Designing a minibinder for SarZ

The chemical problem at this site on SarZ, a helix-turn-helix transcriptional regulator, was one of mixed surfaces. Its helices presented methionines, leucines and aromatic rings alongside charged side chains, so a binder had to cover nonpolar patches without stranding their polar neighbours away from water.

Target sequence: MGELFSRRIAPYGVTLPMYRVMAVLMEFPGKSLGELCSMTTVELSTLSRLIGTMENKGLVSRRRQENNARTVEIYLTDEGQTMLAELMPIAKHYEDVATGGMSAAQIKALKKTLSEIFVRLDAIEEEMSEPQQD

Starting binder sequence: SDDDDGDHVVVILDEDLDEEEVKKILKKALKKGRKKGKRAIAKYKTERGTMVASLPPVPEEEYEETAEKVVLMFMFGPFFRLLDQTLSKLLQ

Backbone model:
């Protein structure tokens, strides 16, 4: 999934990690660098450099949180939204091929199951990264 | 109704609406925005939060395509992200 999609979006000047950041910010506007690191599973130093590149391309902007000026939030710009909107049909095409023959009801059920799996996997990762108390 | 204070026309969408209902509302928002020379702001409310899209005034022949792209971002995008994220965790 990632390799073919990465090649199809590369002409837009967008890498797969950049796409993933834009997708997160579209769904959850105004995230800190730390939150994005958790949500994209990209290493913090890599993500910090990526955000800088995206800002230079005009795809994201940084804002200080109104009630906490120490917290910088990352937002998708209008240009970033437009870019994501141009890429979304490409992503949809790959999804349609992968789920070919599934009904809307089956896709809705799959989405629910994947959400539950993700929550379970996320909980295991948190448990494994904590110090053992045995 | 919506308030056109400032630079924007605002529409609110609920995740209970189906694709065609969302698209219809978005096209109406594009028409209203173009008539007033203002951008339309679409807010798509879900259990996870509110997604926001800014819709520039476009010619009428672009309403369908523009609305379809926004529908994909609001209603498909989260699913594609979830699939990608879950598969990445499973294959680590």

The binder had 92 residues and met the target mainly through its second helix, with further contacts from two strands and a loop. Each round made replacements in the working design, meaning the best binder so far, and was judged against it. All structures and changes in binding described here came from computation, and none was checked by experiment.

Round 1. Phe76 to Leu with Leu82 to Ala: a probable large impairment of binding. The binder's Phe76 had rested against target Met88, Ala91, Lys92 and Glu95, and its Leu82 against target Leu114, Ser115 and Phe118. The variant could not be placed reliably. Shrinking both side chains presumably removed too much nonpolar surface, and the starting binder was retained.

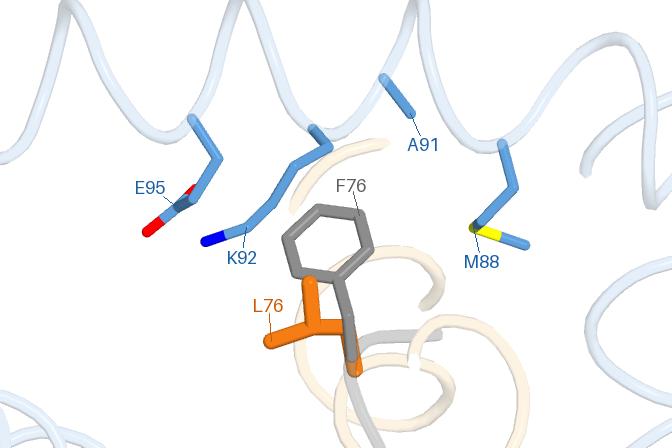
Phe76 to Leu, overlaid on the earlier pose near target Met88, Ala91, Lys92 and Glu95, with the old side chain gray, the new one orange and target residues blue. Each close-up shows one of several predicted models, with close polar atoms joined by dashes; a bond that most other predictions lack is treated as absent in the text.

Round 2. Gly77 to Pro with Leu82 to Phe likely disfavored complex formation. Phe82 only grazed target Glu27 and Ser115, giving up leucine's packing, and binder Arg81 left target Ala23. Binder Thr86 gained a hydrogen bond to the target's Leu114 backbone. The ring may have fitted poorly, or proline may have strained the helix; both were discarded.

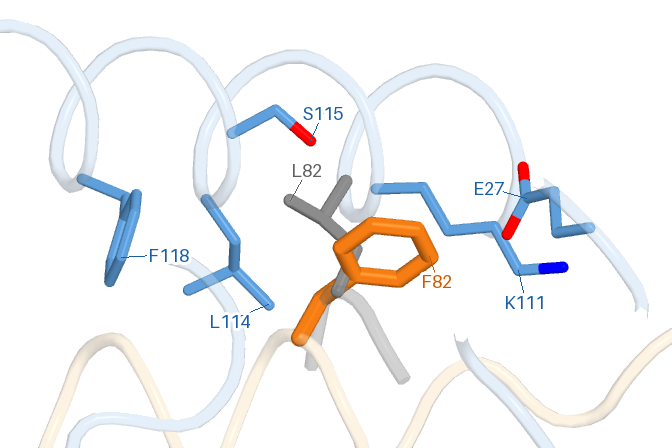
Leu82 to Phe, with target Glu27, Lys111, Leu114, Ser115 and Phe118.

Round 3. Next came Leu82 to Met, which was predicted to help binding. Methionine kept target Ser115 and Phe118 but released Leu114. Other contacts disappeared too, including the salt bridge from binder Arg48 to target Glu27, so the contacts did not explain the gain. An unbranched, flexible chain may simply have settled more comfortably here. Met82 entered the working design.

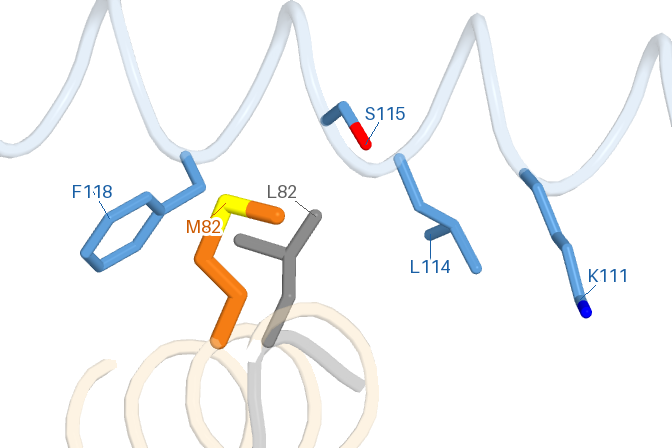
Leu82 to Met, with target Lys111, Leu114, Ser115 and Phe118.

Round 4. As a result of Leu72 to His and Thr86 to Ile, predicted affinity fell sharply. Leu72 had covered target Met88, Pro89 and Lys92, whereas histidine reached only Met88. Ile86 packed against target Leu114 and Phe118, more closely than threonine had. Putting a polar ring on a nonpolar patch was a plausible cost, though neither replacement was tested alone. Neither was kept.

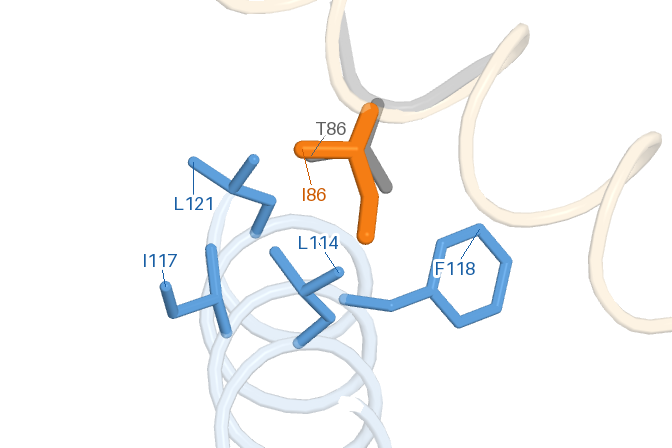
Thr86 to Ile, with target Leu114, Ile117, Phe118 and Leu121.

Round 5. The computed affinity conferred by Phe76 to Asn and Phe79 to Met trailed that of the working design by a wide margin. Asn76 merely brushed the target where the ring had lain against its Ala91, Lys92 and Glu95. Met79 held target Lys111 but lost Leu114. Broad aromatic faces seemed to cover these surfaces better, and both phenylalanines stayed.

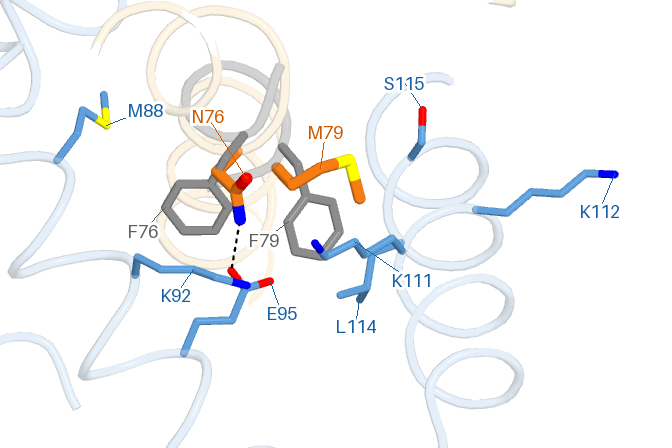
Phe76 to Asn and Phe79 to Met, with target Met88, Lys92, Glu95, Lys111 and Leu114.

Round 6. Pro78 to Leu: a probable severe setback for binding. Proline had sat against target Glu27, and with leucine no dependable pose emerged. Proline is compact and restricts the backbone, so it may have shaped this stretch of the second helix in a way that leucine could not. It remained in place.

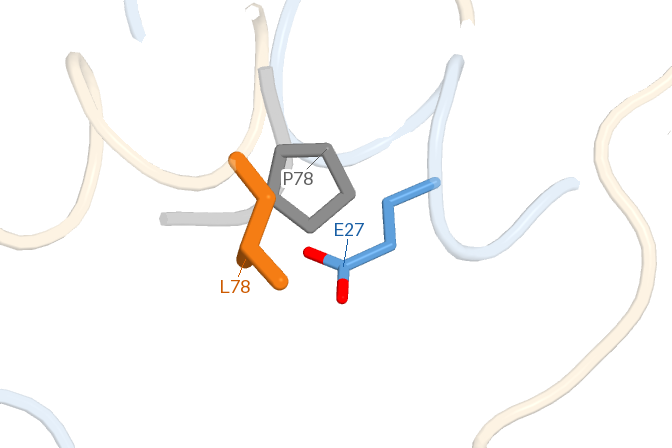
Pro78 to Leu, with target Glu27.

Round 7. Ala53 to Gln with Asp84 to Glu likely weighed heavily against complex formation. Glu84 preserved the salt bridge to target Arg20. Gln53, on the fourth strand, pressed against target Gln81, which alanine had scarcely touched, while binder Met73 lost that same partner. Crowding there was possible, but the contacts did not clearly account for so large a drop. The pair was dropped.

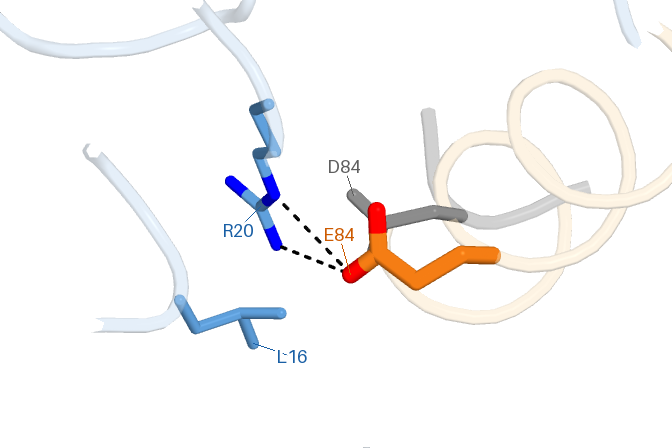
Asp84 to Glu, with target Leu16 and Arg20.

Round 8. Then came Phe79 to Ile with Met82 to Leu, predicted to hurt binding badly. Ile79 lost target Leu114, and Leu82 lay against target Lys111 and Leu114 instead of Ser115 and Phe118. Despite some new contacts nearby, binder Phe80 left target Phe5 and binder Arg81 left target Ala23, suggesting that the helix had shifted. The result agreed with the preference for methionine in round 3, and Phe79 and Met82 stayed.

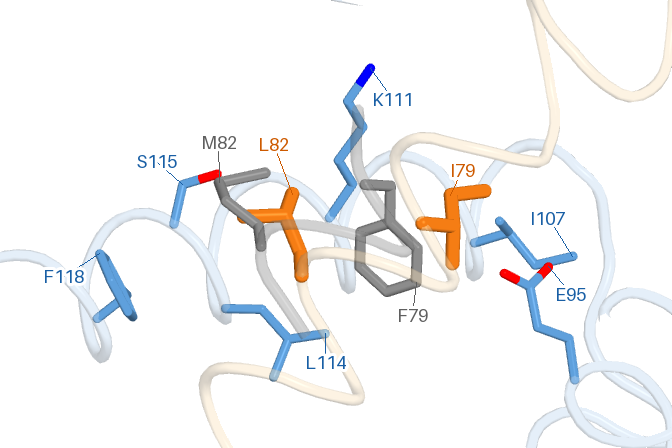
Phe79 to Ile and Met82 to Leu, with target Lys111, Leu114, Ser115 and Phe118.

Round 9. Following His8 to Ile and Ser54 to Thr, predicted affinity held about level. Position 8, on the second strand, had no lasting target contact in either form. Thr54, on the fourth, kept the backbone hydrogen bond to target Gln81 and added a hydrogen bond to target Asp78. Such a bond can gain little when it only displaces water. Neither replacement was carried forward.

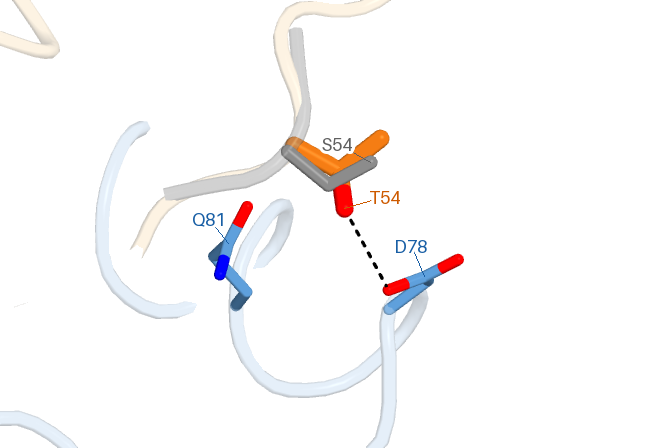
Ser54 to Thr, with target Asp78 and Gln81.

Round 10. The affinity expected from Arg81 to Phe fell far short of the working design's. Arginine had done two jobs, packing against target Ala23 and Val24 and forming a salt bridge with target Glu27. Phenylalanine offered nonpolar bulk without the charge or flexibility, which probably explained why no convincing complex was found. Arg81 was retained.

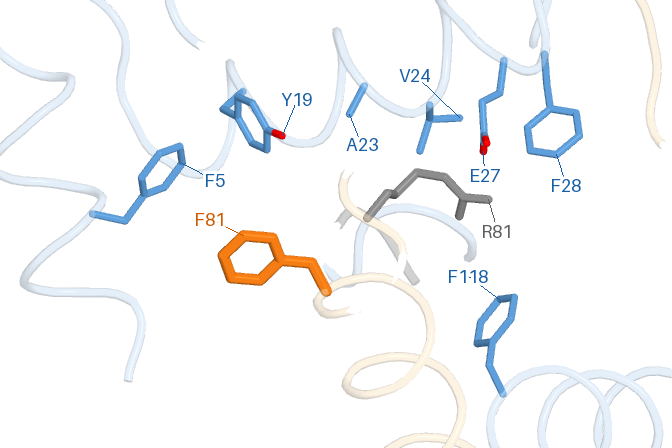
Arg81 to Phe, overlaid on the earlier pose near target Tyr19, Ala23, Val24 and Glu27.

Round 11. Met51 to Val with Phe74 to Ile: probably a major loss of binding. Val51, on the fourth strand, still touched target Met26 and Glu27, but Ile74 had little of the ring's contact with Met26. Two smaller, beta-branched side chains may have loosened this patch or the binder's own packing. Both were set aside.

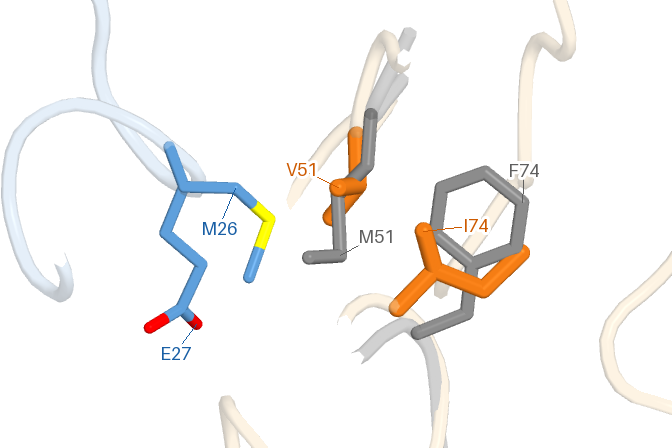
Met51 to Val and Phe74 to Ile, with target Met26 and Glu27.

Round 12. Val70 to Met with Ser88 to Gln likely favored complex formation. Serine had hardly reached target Arg20, whereas the longer glutamine lay against it and hydrogen bonded to both Arg20 and target Thr41. Met70 made only a glancing contact with target Ala85, where valine had made no steady one. Binder Lys89 also gained a salt bridge to target Asp122. Glutamine's reach offered an appealing explanation, but the credit belonged to the pair, and both joined the working design.

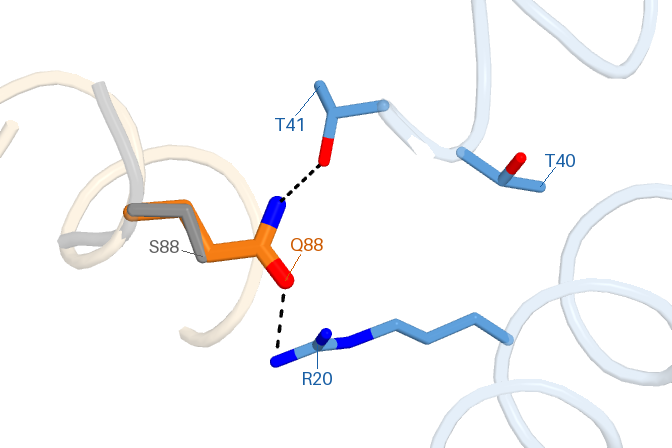
Ser88 to Gln, with target Arg20, Thr40 and Thr41.

Round 13. Gln92 to Asn followed, and it was predicted to leave binding essentially unchanged. This was the binder's last residue, in a loop beyond the second helix, and neither amide made a persistent contact with the target. Shortening it presumably had little to disturb. The working design kept Gln92.

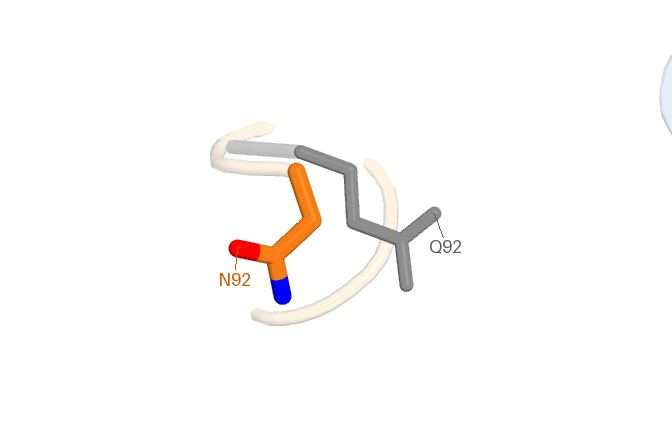
Gln92 to Asn, with no target residue near enough to be drawn.

Round 14. As a result of Asp84 to Tyr, modelled affinity decreased steeply. Tyrosine packed against target Met1 and Arg20 but gave up the salt bridge to Arg20, and binder Gln88 stopped packing against that arginine. A new hydrogen bond from binder Gln85 to the target's Met39 backbone did not compensate. Arg20 appeared to prefer a small acidic partner, so Asp84 stayed.

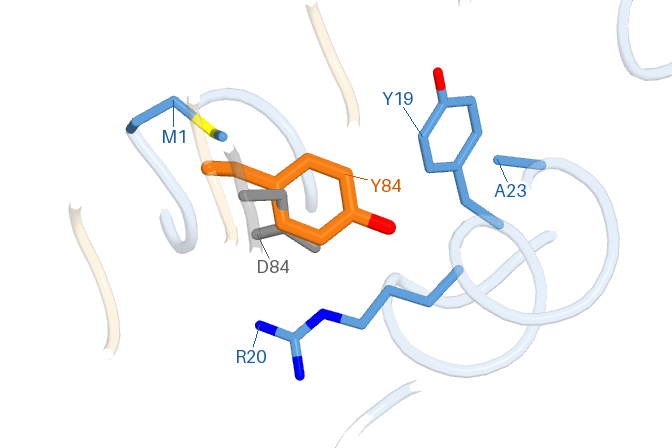
Asp84 to Tyr, with target Met1, Tyr19, Arg20 and Ala23.

Round 15. The predicted affinity conferred by Arg48 to Ile and Phe80 to His lagged far behind the working design's, and no trustworthy pose was obtained. Arg48, in a binder loop, no longer had a steady target contact. Phe80, however, had nestled among target Met1, Phe5, Tyr19 and Ala91. A polar ring in those largely nonpolar surroundings was a reasonable suspect, although the pairing left this unproven. Both were rejected.

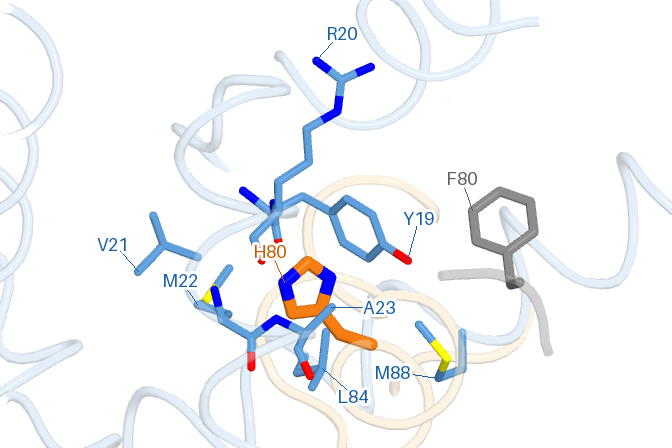
Phe80 to His, overlaid on the earlier pose near target Tyr19, Met22, Ala23 and Met88.

Round 16. Phe76 to Tyr: a probable impairment of binding. Tyrosine kept target Lys92 but lost Ala91 and Glu95, while binder Phe79 picked up Glu95. The only chemical difference was a hydroxyl, which may have pushed the ring out of its seat. Together with rounds 1 and 5, this suggested a need for both the size and the nonpolar character of phenylalanine, which stayed.

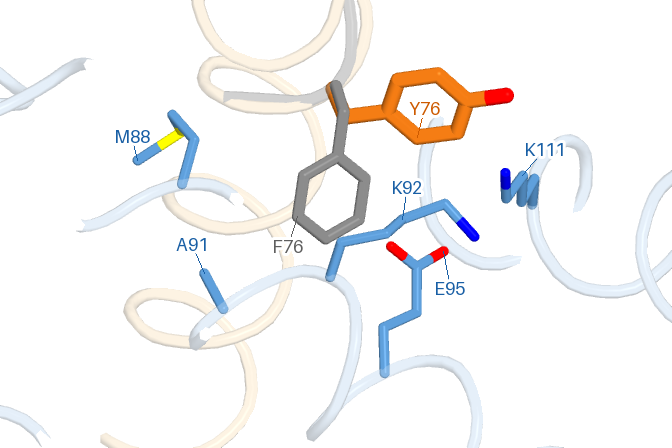
Phe76 to Tyr, with target Met88, Ala91, Lys92, Glu95 and Lys111.

Round 17. Pro78 to Phe with Lys89 to Gln likely disfavored complex formation strongly, leaving the pose uncertain. Lys89 had formed a salt bridge with target Asp122 and lain against target Glu125, and glutamine removed that complementary charge. Losing the proline beside target Glu27 had been enough in round 6, however, so lysine's contribution remained unclear. Neither replacement was adopted.

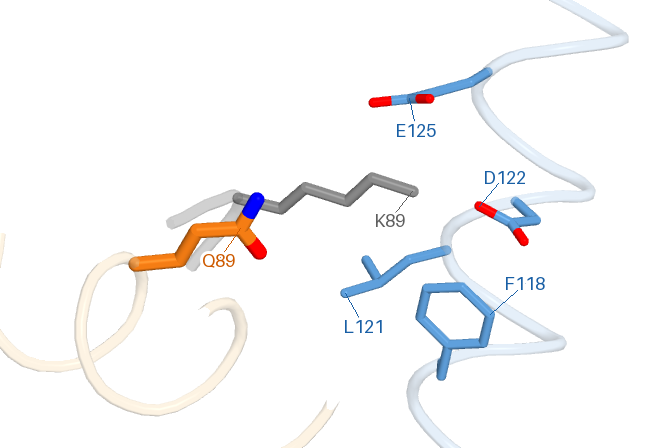
Lys89 to Gln, overlaid on the earlier pose near target Phe118, Leu121, Asp122 and Glu125.

Round 18. Gly77 to Tyr with Asp84 to Glu was predicted to hurt binding greatly, and the complex could not be modelled with confidence. Glycine had just skimmed target Met88, and there may have been no room for a ring. Glutamate could in principle have replaced aspartate's salt bridge to target Arg20, but it had also featured in the losing pair of round 7. Both were discarded.

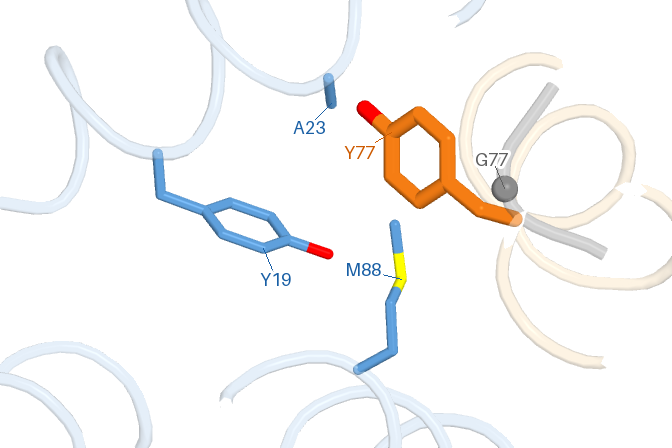
Gly77 to Tyr, with target Tyr19, Ala23 and Met88.

The best design overall was that of round 12, carrying Val70 to Met, Leu82 to Met and Ser88 to Gln. It was predicted to bind far better than the starting binder, through a confidently modelled interface.

Final binder sequence: SDDDDGDHVVVILDEDLDEEEVKKILKKALKKGRKKGKRAIAKYKTERGTMVASLPPVPEEEYEETAEKMVLMFMFGPFFRMLDQTLQKLLQ

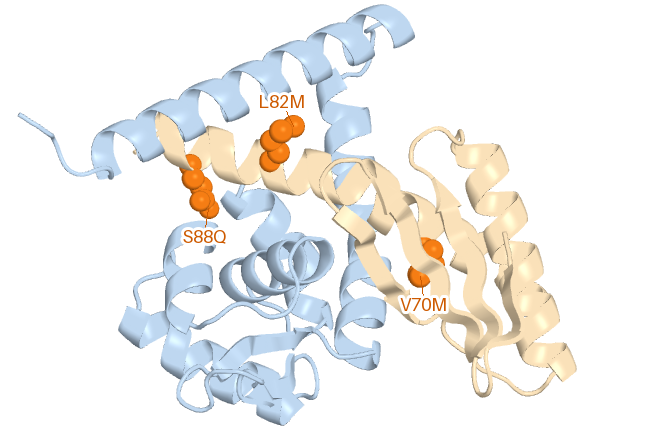
The final complex, with the target pale blue, the binder pale orange and side chains that differ from the start as orange spheres.

For this target, the predictions favored a second helix with closely fitted nonpolar side chains. Binder Phe76 covered target Ala91, Lys92 and Glu95, Phe79 met target Lys111 and Leu114, and Phe80 sat among target Met1, Phe5, Tyr19 and Ala91. Binder Leu72 and Met73 extended the packing across target Met26 and the helix bearing Met88, while flexible Met82 suited target Phe118. Proline was preferred at binder position 78, beside a small Gly77.

The predictions also favored matched polar partners: binder Arg81 for target Glu27, Asp84 for target Arg20 and, less certainly, Lys89 for target Asp122. Gln88, introduced with Met70, reached target Arg20 and Thr41. The changes to avoid were trading the salt bridges at binder positions 81 and 84 for aromatic bulk, replacing Pro78 with a large hydrophobic residue, and adding a hydroxyl to Phe76. Smaller or more polar substitutes for the interface phenylalanines also fared badly, though that evidence came from paired replacements.